Side-chain edits in a minibinder against TubG

The target is the bacterial protein TubG.

Target sequence: MFDATRYLERIGVSAGTPLAALHRAHLEAVPFENLDIHLKRPIRLDEAAFFEKVVLQRRGGFCYELNGLFARLLRTLGYRVTLLSARVASRPDGSAYGPDFDHLALLVEDASGRWLADVGFGECFLEPLRLDERGVQTQDGRGHRLVEDAEGLVVWREAASGDWKAQYVVSLIPRELGDFAAMCHHQQTSPESHFTQRRLCTRTTPDGRITLKEGALVVTSGGARHEQRLPDEAAWRAALTRHFGITLPSGG

Starting minibinder sequence: MEKFEKERDEIVEEFLEKYDEVMNLIKNSKNEATIRNLTFLVLPVMFEDLAMKLVEAYKRGIEDAKRQ

Folding the sequences together gives this model.
């Protein structure tokens, strides 16, 4: 059964925590990861399964799981939440985007307005963006902007270089979790999907990010970046446990 | 023996260059979260990486000596 108290404990916050702090806390506690795909464990779009995996077993997931679960938390806390389909940018200049349902994002409404929330993209904005604001919204020194153009409402993020990079274009048509089932299946089964090709586990830290990928652990903080090569599976699994609290079954 | 010692020295020199860079970032930072994460996340990972590289270099040196 879904239990908001246990979820809040999982992400290290108390009851009454405002939306922006919930969003940050989730991103810092819950990694974006595709490990079940590489364990040949089917990912089903089922809220009870999301809660068991992410909260009780302290795993992460990818966008459908993470935003699907976060939507349930926010609804339980009294927010009005709508699931949105998004097409992920395939070029950072905003000239090309992937298919519908490639990503799942959230429209969240409260007394102060409409918000775009997203705890399932990997590296993106840390706090919800005001949906109706077209100017720059800066978080921790990094700009974000929602721009309407021919593709739709595009999320732009400022890189450390100062260049702006398109993240995804979001549709405001309300969706249900089941609408993502075909693309979720595609993402976990197609050899052309990035998620089937290499393991990834990544989470936000207060001023950076920690990423475990095939053969390496990458940490960033402030202006520093360090990549630690991991020479074998044992080292990779040790890093997974140490930095993400995840221990996978032996054999593979 | 000479191969391991040379590889060890290269590994240590690379580490010390990165260590100096991180220490300068800590010294010049005004952000407490940045200082904390450089100190308690980045540096520990760098030390773990140093130790791992030295162990692997030592193991290669032993294997090379056995084949001579």

All structures and binding outcomes here are computational predictions, not measurements.

The first variant puts Asn37Trp into the binder, and it scores far below the starting design, which is the current lead. Asn37 sits on the binder's second helix and hydrogen bonds to the target's Asp207. Tryptophan is much larger and may not fit there, but the complex cannot be modelled reliably, so crowding is only an inference.

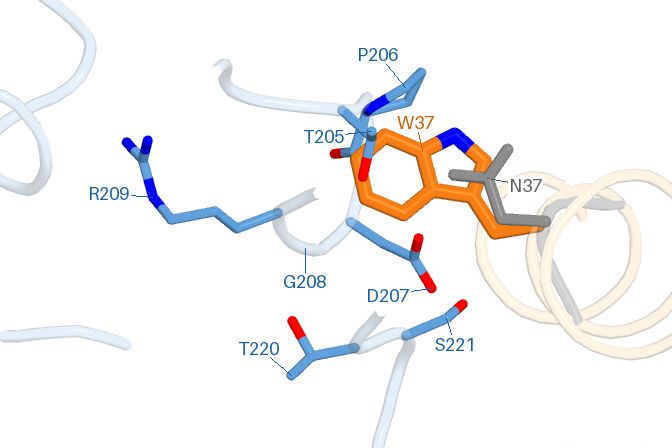
Asn37Trp laid onto the earlier design's pose near target Pro206, Asp207 and Ser221, with the old side chain gray, the new one orange and target residues blue. Each close-up shows one of several predicted models, with close polar atoms joined by dashes; only those that persist from model to model count as bonds in the text.

With Met46Ala, the modelled interaction gets weaker. Met46, further along the same binder helix, rests against the target's His226. The variant's placement is uncertain, though a lone methyl group probably cannot reach the ring as methionine does.

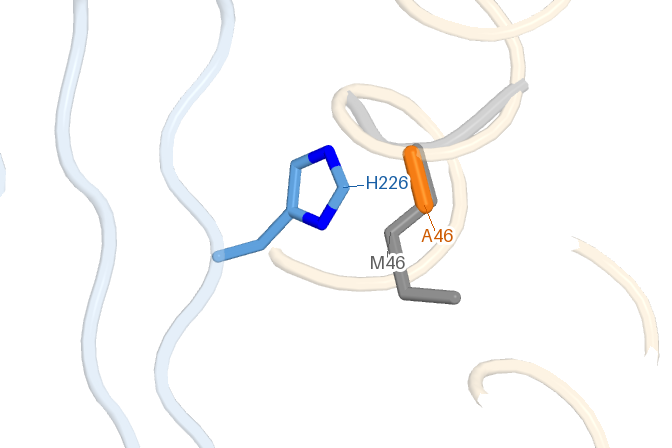
Met46Ala beside the target's His226.

Asn37Tyr scores far below the current lead. It replaces the amide that bonds to target Asp207 with an aromatic ring, and no dependable binding geometry emerges. Tyrosine can still hydrogen bond, so its resemblance to the tryptophan result suggests a problem of size.

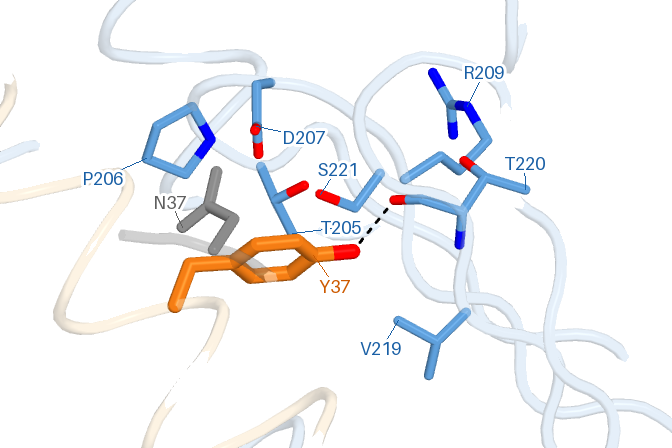
Asn37Tyr with target Thr205, Pro206, Asp207 and Ser221.

Met46Leu makes the modelled interaction much weaker. Leucine is hydrophobic and about as large as methionine, but it is branched and less able to adapt to the target's His226. Shape may therefore matter more than hydrophobicity alone, although there is no trustworthy pose to check this against.

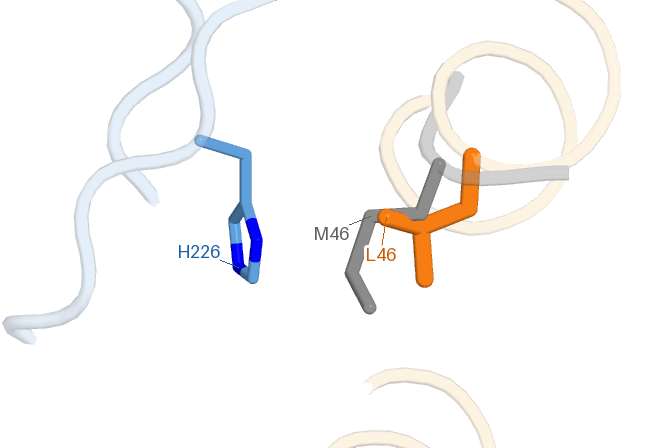
Met46Leu next to His226 of the target.

Thr34Ala scores about level with the current lead and is not carried forward. Thr34, early in the binder's second helix, hydrogen bonds to target Asp207, whereas alanine simply lies against it. The binder's Val45 also loses touch with target Gln228. Neither lost contact seems to contribute much.

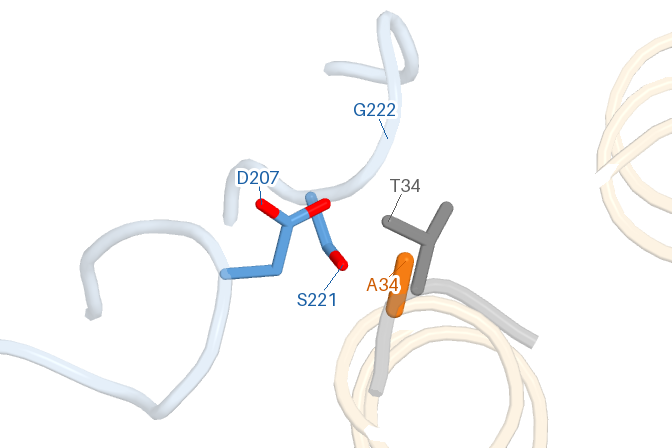
Thr34Ala with target Asp207, Ser221 and Gly222.

After Leu41His, the modelled interaction is far weaker. Leu41, on the binder's second helix, makes a hydrophobic contact with Val219 on a target strand. The histidine variant cannot be placed with confidence, but a rigid, polar ring is plausibly a poor partner for valine's methyl groups.

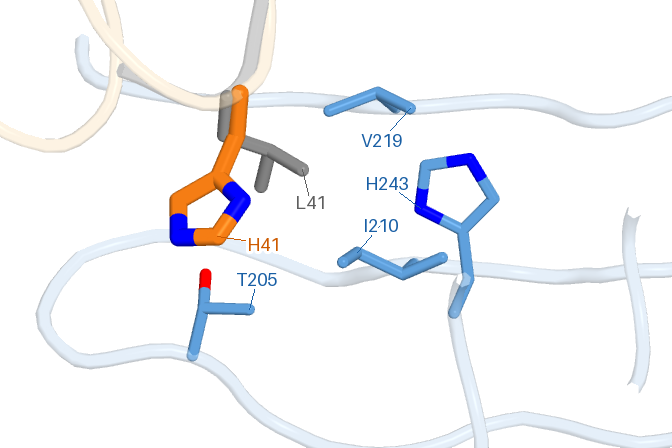
Leu41His among target Thr205, Ile210, Val219 and His243.

Leu38Thr leaves the modelled interaction essentially unchanged. Leu38, also on the binder's second helix, leans on target Ser221. Threonine hydrogen bonds to that serine instead, through both side chain and backbone, and binder Thr34 gains a backbone hydrogen bond to it too. The new bonds may only offset the lost packing and the cost of taking polar groups out of water. Leucine stays.

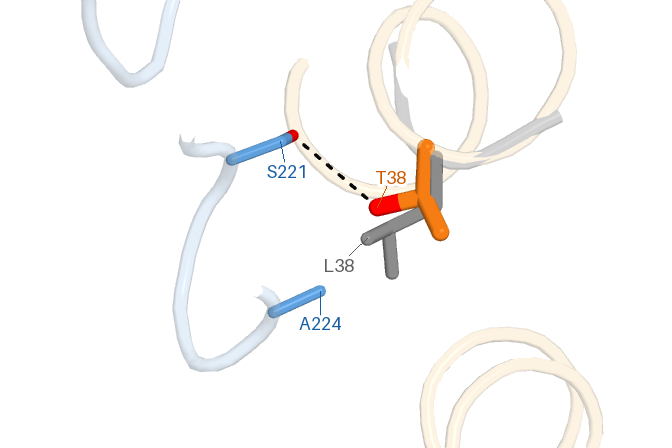
Leu38Thr beside target Ser221 and Ala224.

Leu41Thr scores below the current lead. Threonine is shorter and more polar than leucine, so it probably covers the target's Val219 less well. The modelled complex is too uncertain to show what replaces that contact.

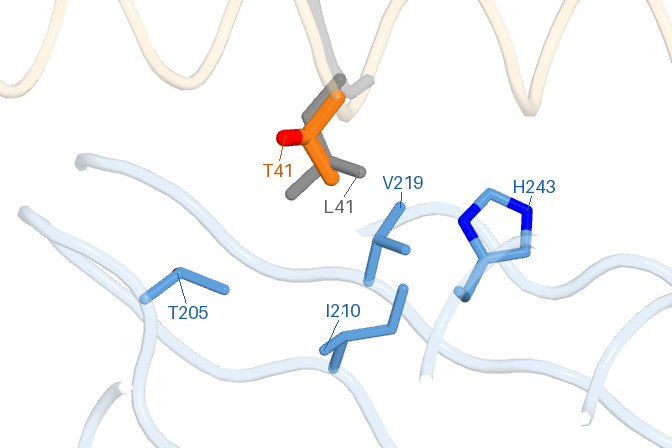
Leu41Thr with the target's Thr205, Ile210, Val219 and His243.

The modelled interaction also gets weaker with Asn37Val, though less sharply than with the aromatic residues. Valine's side chain cannot hydrogen bond to target Asp207, and it branches close to the backbone, which can be awkward in a helix or a tight space. Without a reliable structure, these effects cannot be separated.

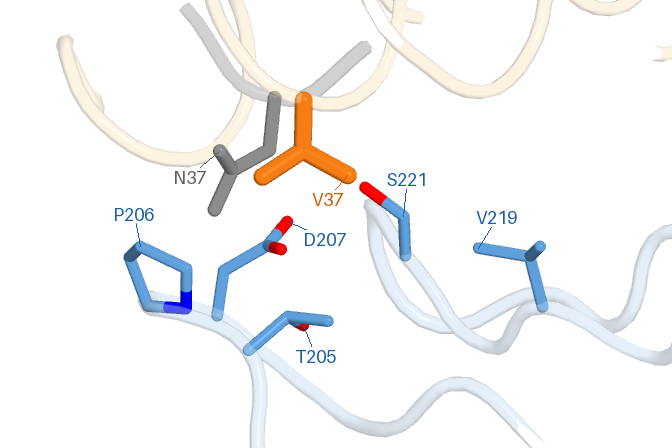
Asn37Val near target Pro206, Asp207, Val219 and Ser221.

Val42Met scores far above the starting design and becomes the current lead. In the binder's second helix, Val42 reaches only the target's Val219. Methionine keeps that contact and extends to target Thr220, Ala224, Arg225 and His226, while binder Thr34 settles against target Asp207. The likely explanation is that a long, flexible side chain fills space over the target's strands that valine leaves empty. The following variants are built on Met42.

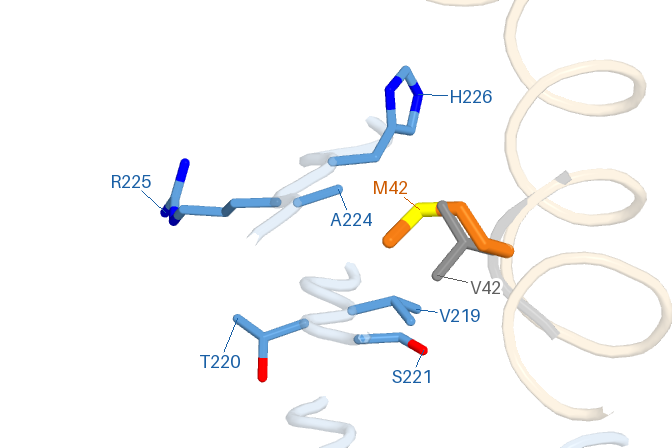
Val42Met with target Val219, Thr220, Ala224, Arg225 and His226.

Leu38Ala + Met42Phe makes the modelled interaction much weaker than the current lead's. Alanine hardly reaches target Ser221, where leucine made a steady contact. Phenylalanine meets all of methionine's target partners and adds Ser221. The visible loss is thus at binder position 38, but with both edits made together, neither can be blamed alone.

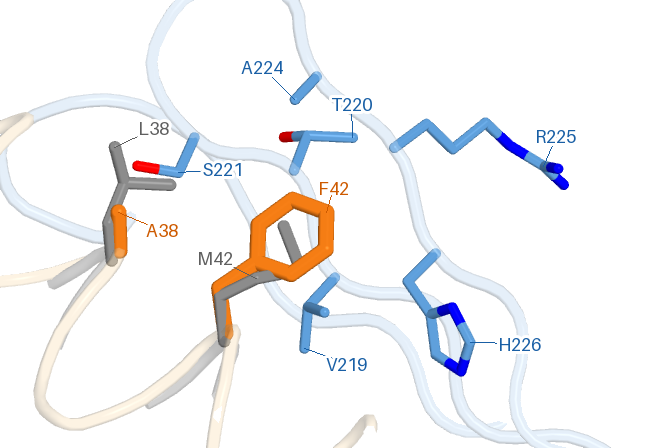
Leu38Ala + Met42Phe with target Val219, Ser221, Ala224 and His226.

Leu41Gln scores below the current lead. Glutamine keeps the contact with target Val219 and even adds target Ile210, so lost contact does not explain the drop. Both partners are hydrophobic, however, and burying an amide against them is probably costly. Histidine, threonine and glutamine all point toward a preference for a nonpolar side chain here.

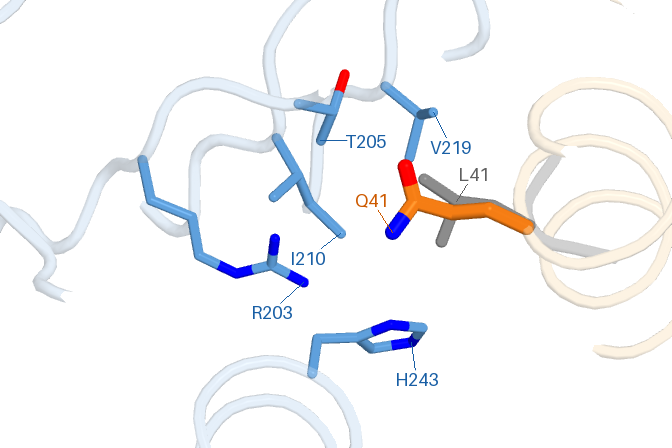
Leu41Gln among target Arg203, Thr205, Ile210, Val219 and His243.

With Met46Thr + Asp49Ser, the modelled interaction gets far weaker. Threonine only grazes target His226. One helical turn along, binder Asp49 hydrogen bonds to that histidine and lies against both it and target Gln228; serine keeps the bond but loses the packing. Binder Val45 (through its backbone) and Glu48 gain hydrogen bonds to target Gln228, evidently without compensating. The two shorter side chains together may leave the histidine poorly covered.

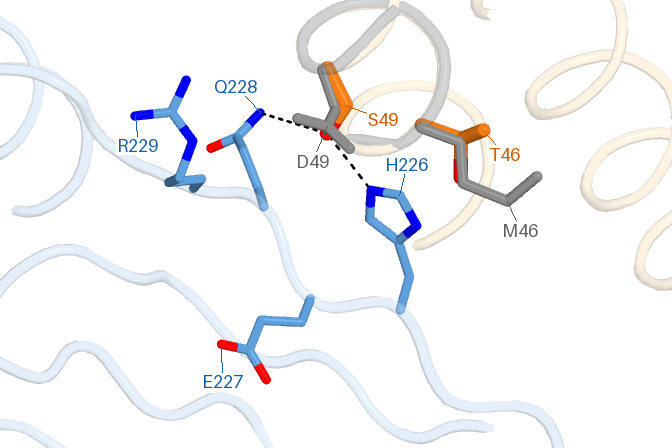
Met46Thr + Asp49Ser beside target His226, Glu227, Gln228 and Arg229.

Leu38Asp + Met46Gly scores far below the current lead. The edits remove the hydrophobic side chains that meet target Ser221 and His226, and the variant has no credible pose. A charge at the interface, the missing methionine and glycine's tendency to loosen a helix could each contribute.

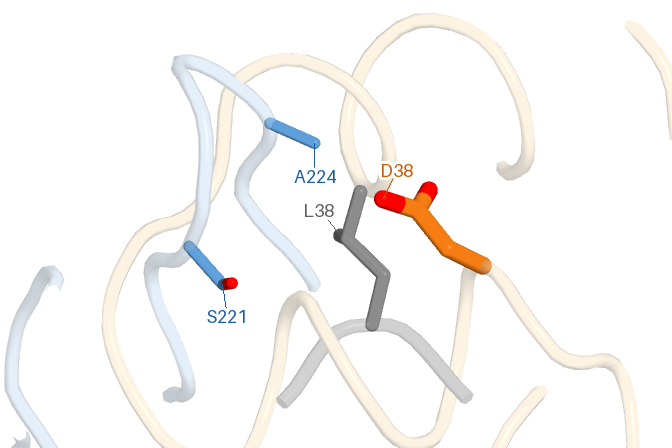
Leu38Asp laid onto the earlier design's pose, with target Ser221 and Ala224.

Leu38Arg + Glu56Gly greatly weakens the modelled interaction. Arginine still touches target Ser221 and adds hydrogen bonds to its backbone and side chain, but binder Met42 loses contact with target His226. Late in the binder's second helix, Glu56 only brushes target Pro231, and glycine makes no lasting contact. Arginine may disturb the neighbouring packing, or glycine may destabilize the helix; this pair cannot distinguish the two.

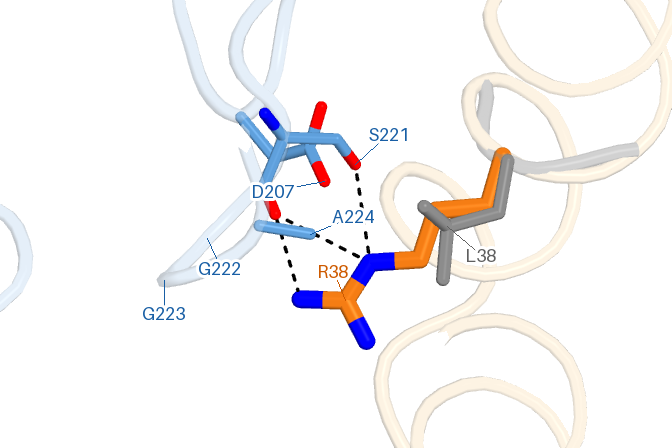
Leu38Arg near target Asp207, Ser221, Gly222 and Ala224.

Glu48Asp scores above the current lead and takes its place. On the binder's second helix, Glu48 forms a salt bridge with target Arg242. Aspartate, with the same charge but one methylene fewer, hydrogen bonds to target Gln228 instead. An exposed salt bridge is often worth little, and a shorter side chain gives up less freedom on binding, which may explain why the trade pays. The lead now carries Val42Met + Glu48Asp.

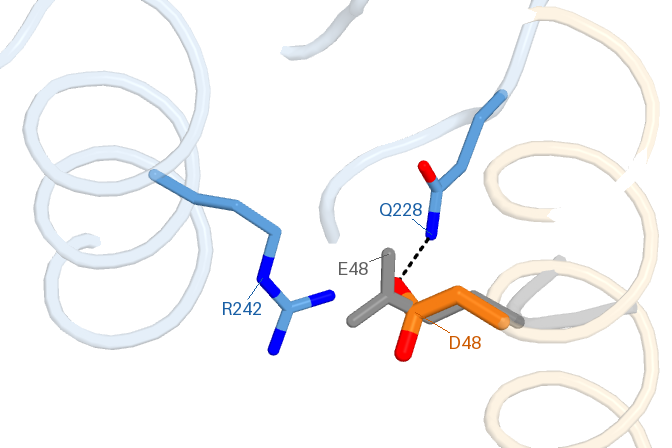
Glu48Asp with the target's Gln228 and Arg242.

Thr34Ser makes no appreciable difference to the modelled interaction. Serine keeps both the hydrogen bond and the packing with target Asp207, so threonine's extra methyl group appears unimportant. The current lead retains Thr34.

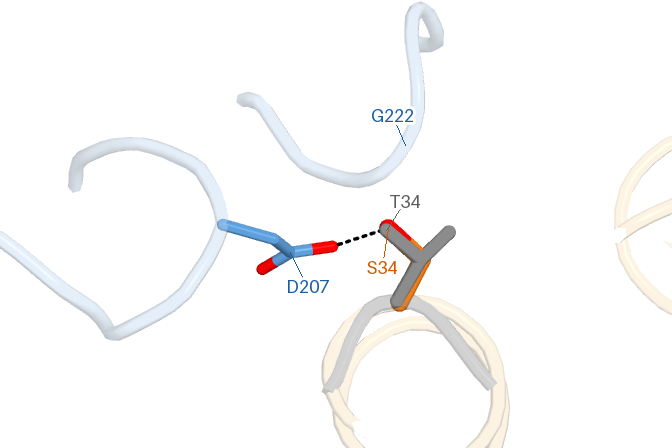
Thr34Ser beside target Asp207 and Gly222.

With Asn37Gly + Met42Phe, the modelled interaction gets stronger, and both edits are kept. Glycine gives up asparagine's hydrogen bond and packing with target Asp207, and only skims that residue and target Ser221. Phenylalanine keeps target Val219, Ala224, Arg225 and His226 while exchanging Thr220 for Ser221.

Contacts change elsewhere too. Binder Lys18, on the first helix, now meets target His226, binder Ala33 meets target Pro206, and binder Leu38 makes a backbone hydrogen bond to target Ser221. Meanwhile binder Leu25 leaves target Ala224, and binder Thr34 lets go of target Asp207. Removing the side chain at position 37 may allow the binder to settle differently around the new ring. Neither edit is tested alone, and Phe42 scores far below the lead of its time when paired with Ala38, so the credit belongs to the combination.

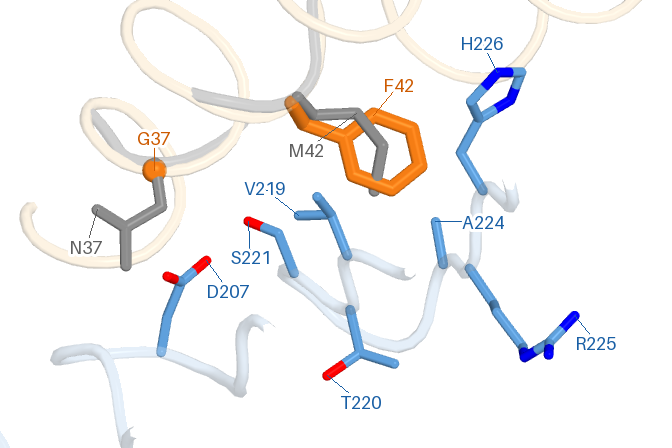
Asn37Gly + Met42Phe with target Asp207, Val219, Ser221, Ala224 and His226.

The best design overall is Asn37Gly + Val42Phe + Glu48Asp relative to the start. It scores far above the starting design, and its interface is predicted with confidence.

Its sequence: MEKFEKERDEIVEEFLEKYDEVMNLIKNSKNEATIRGLTFLFLPVMFDDLAMKLVEAYKRGIEDAKRQ

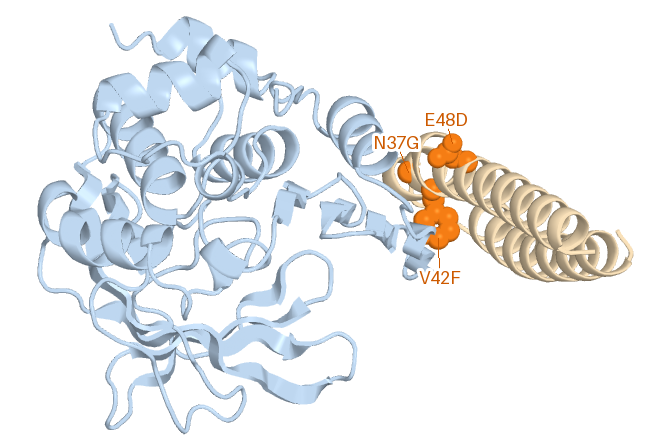
The whole final complex, with the target pale blue, the binder pale orange and the side chains that differ from the start as orange spheres.

Against TubG, the predictions favor a helix that lays hydrophobic side chains over the target strands bearing Leu217, Val219, Ser221 and His226. Binder position 42 gives the clearest gain and suits a large nonpolar residue that spans target Val219 to His226: methionine, or phenylalanine together with Gly37. Around it, the preferred binder residues are Leu41 against target Val219 and Met46 against target His226. Binder position 38 accepts leucine or threonine against target Ser221. Binder Val45 and Met52 also contact the target, though neither is varied.

Among the polar positions, the predictions favor aspartate at binder position 48 for its hydrogen bond to target Gln228, and the best design keeps Asp49 bonded to target His226. Binder position 34 tolerates threonine, serine or alanine, and the best design manages without hydrogen bonds to target Asp207.

The binder changes that the predictions disfavor are aromatic residues or valine at 37, polar residues at 41, and shorter or branched residues at 46. Alanine, aspartate or arginine at 38, serine at 49 and glycine at 56 also deserve caution, although each appears only in a paired edit. In general, extra hydrogen bonds are not predicted to make up for lost packing around the target's His226.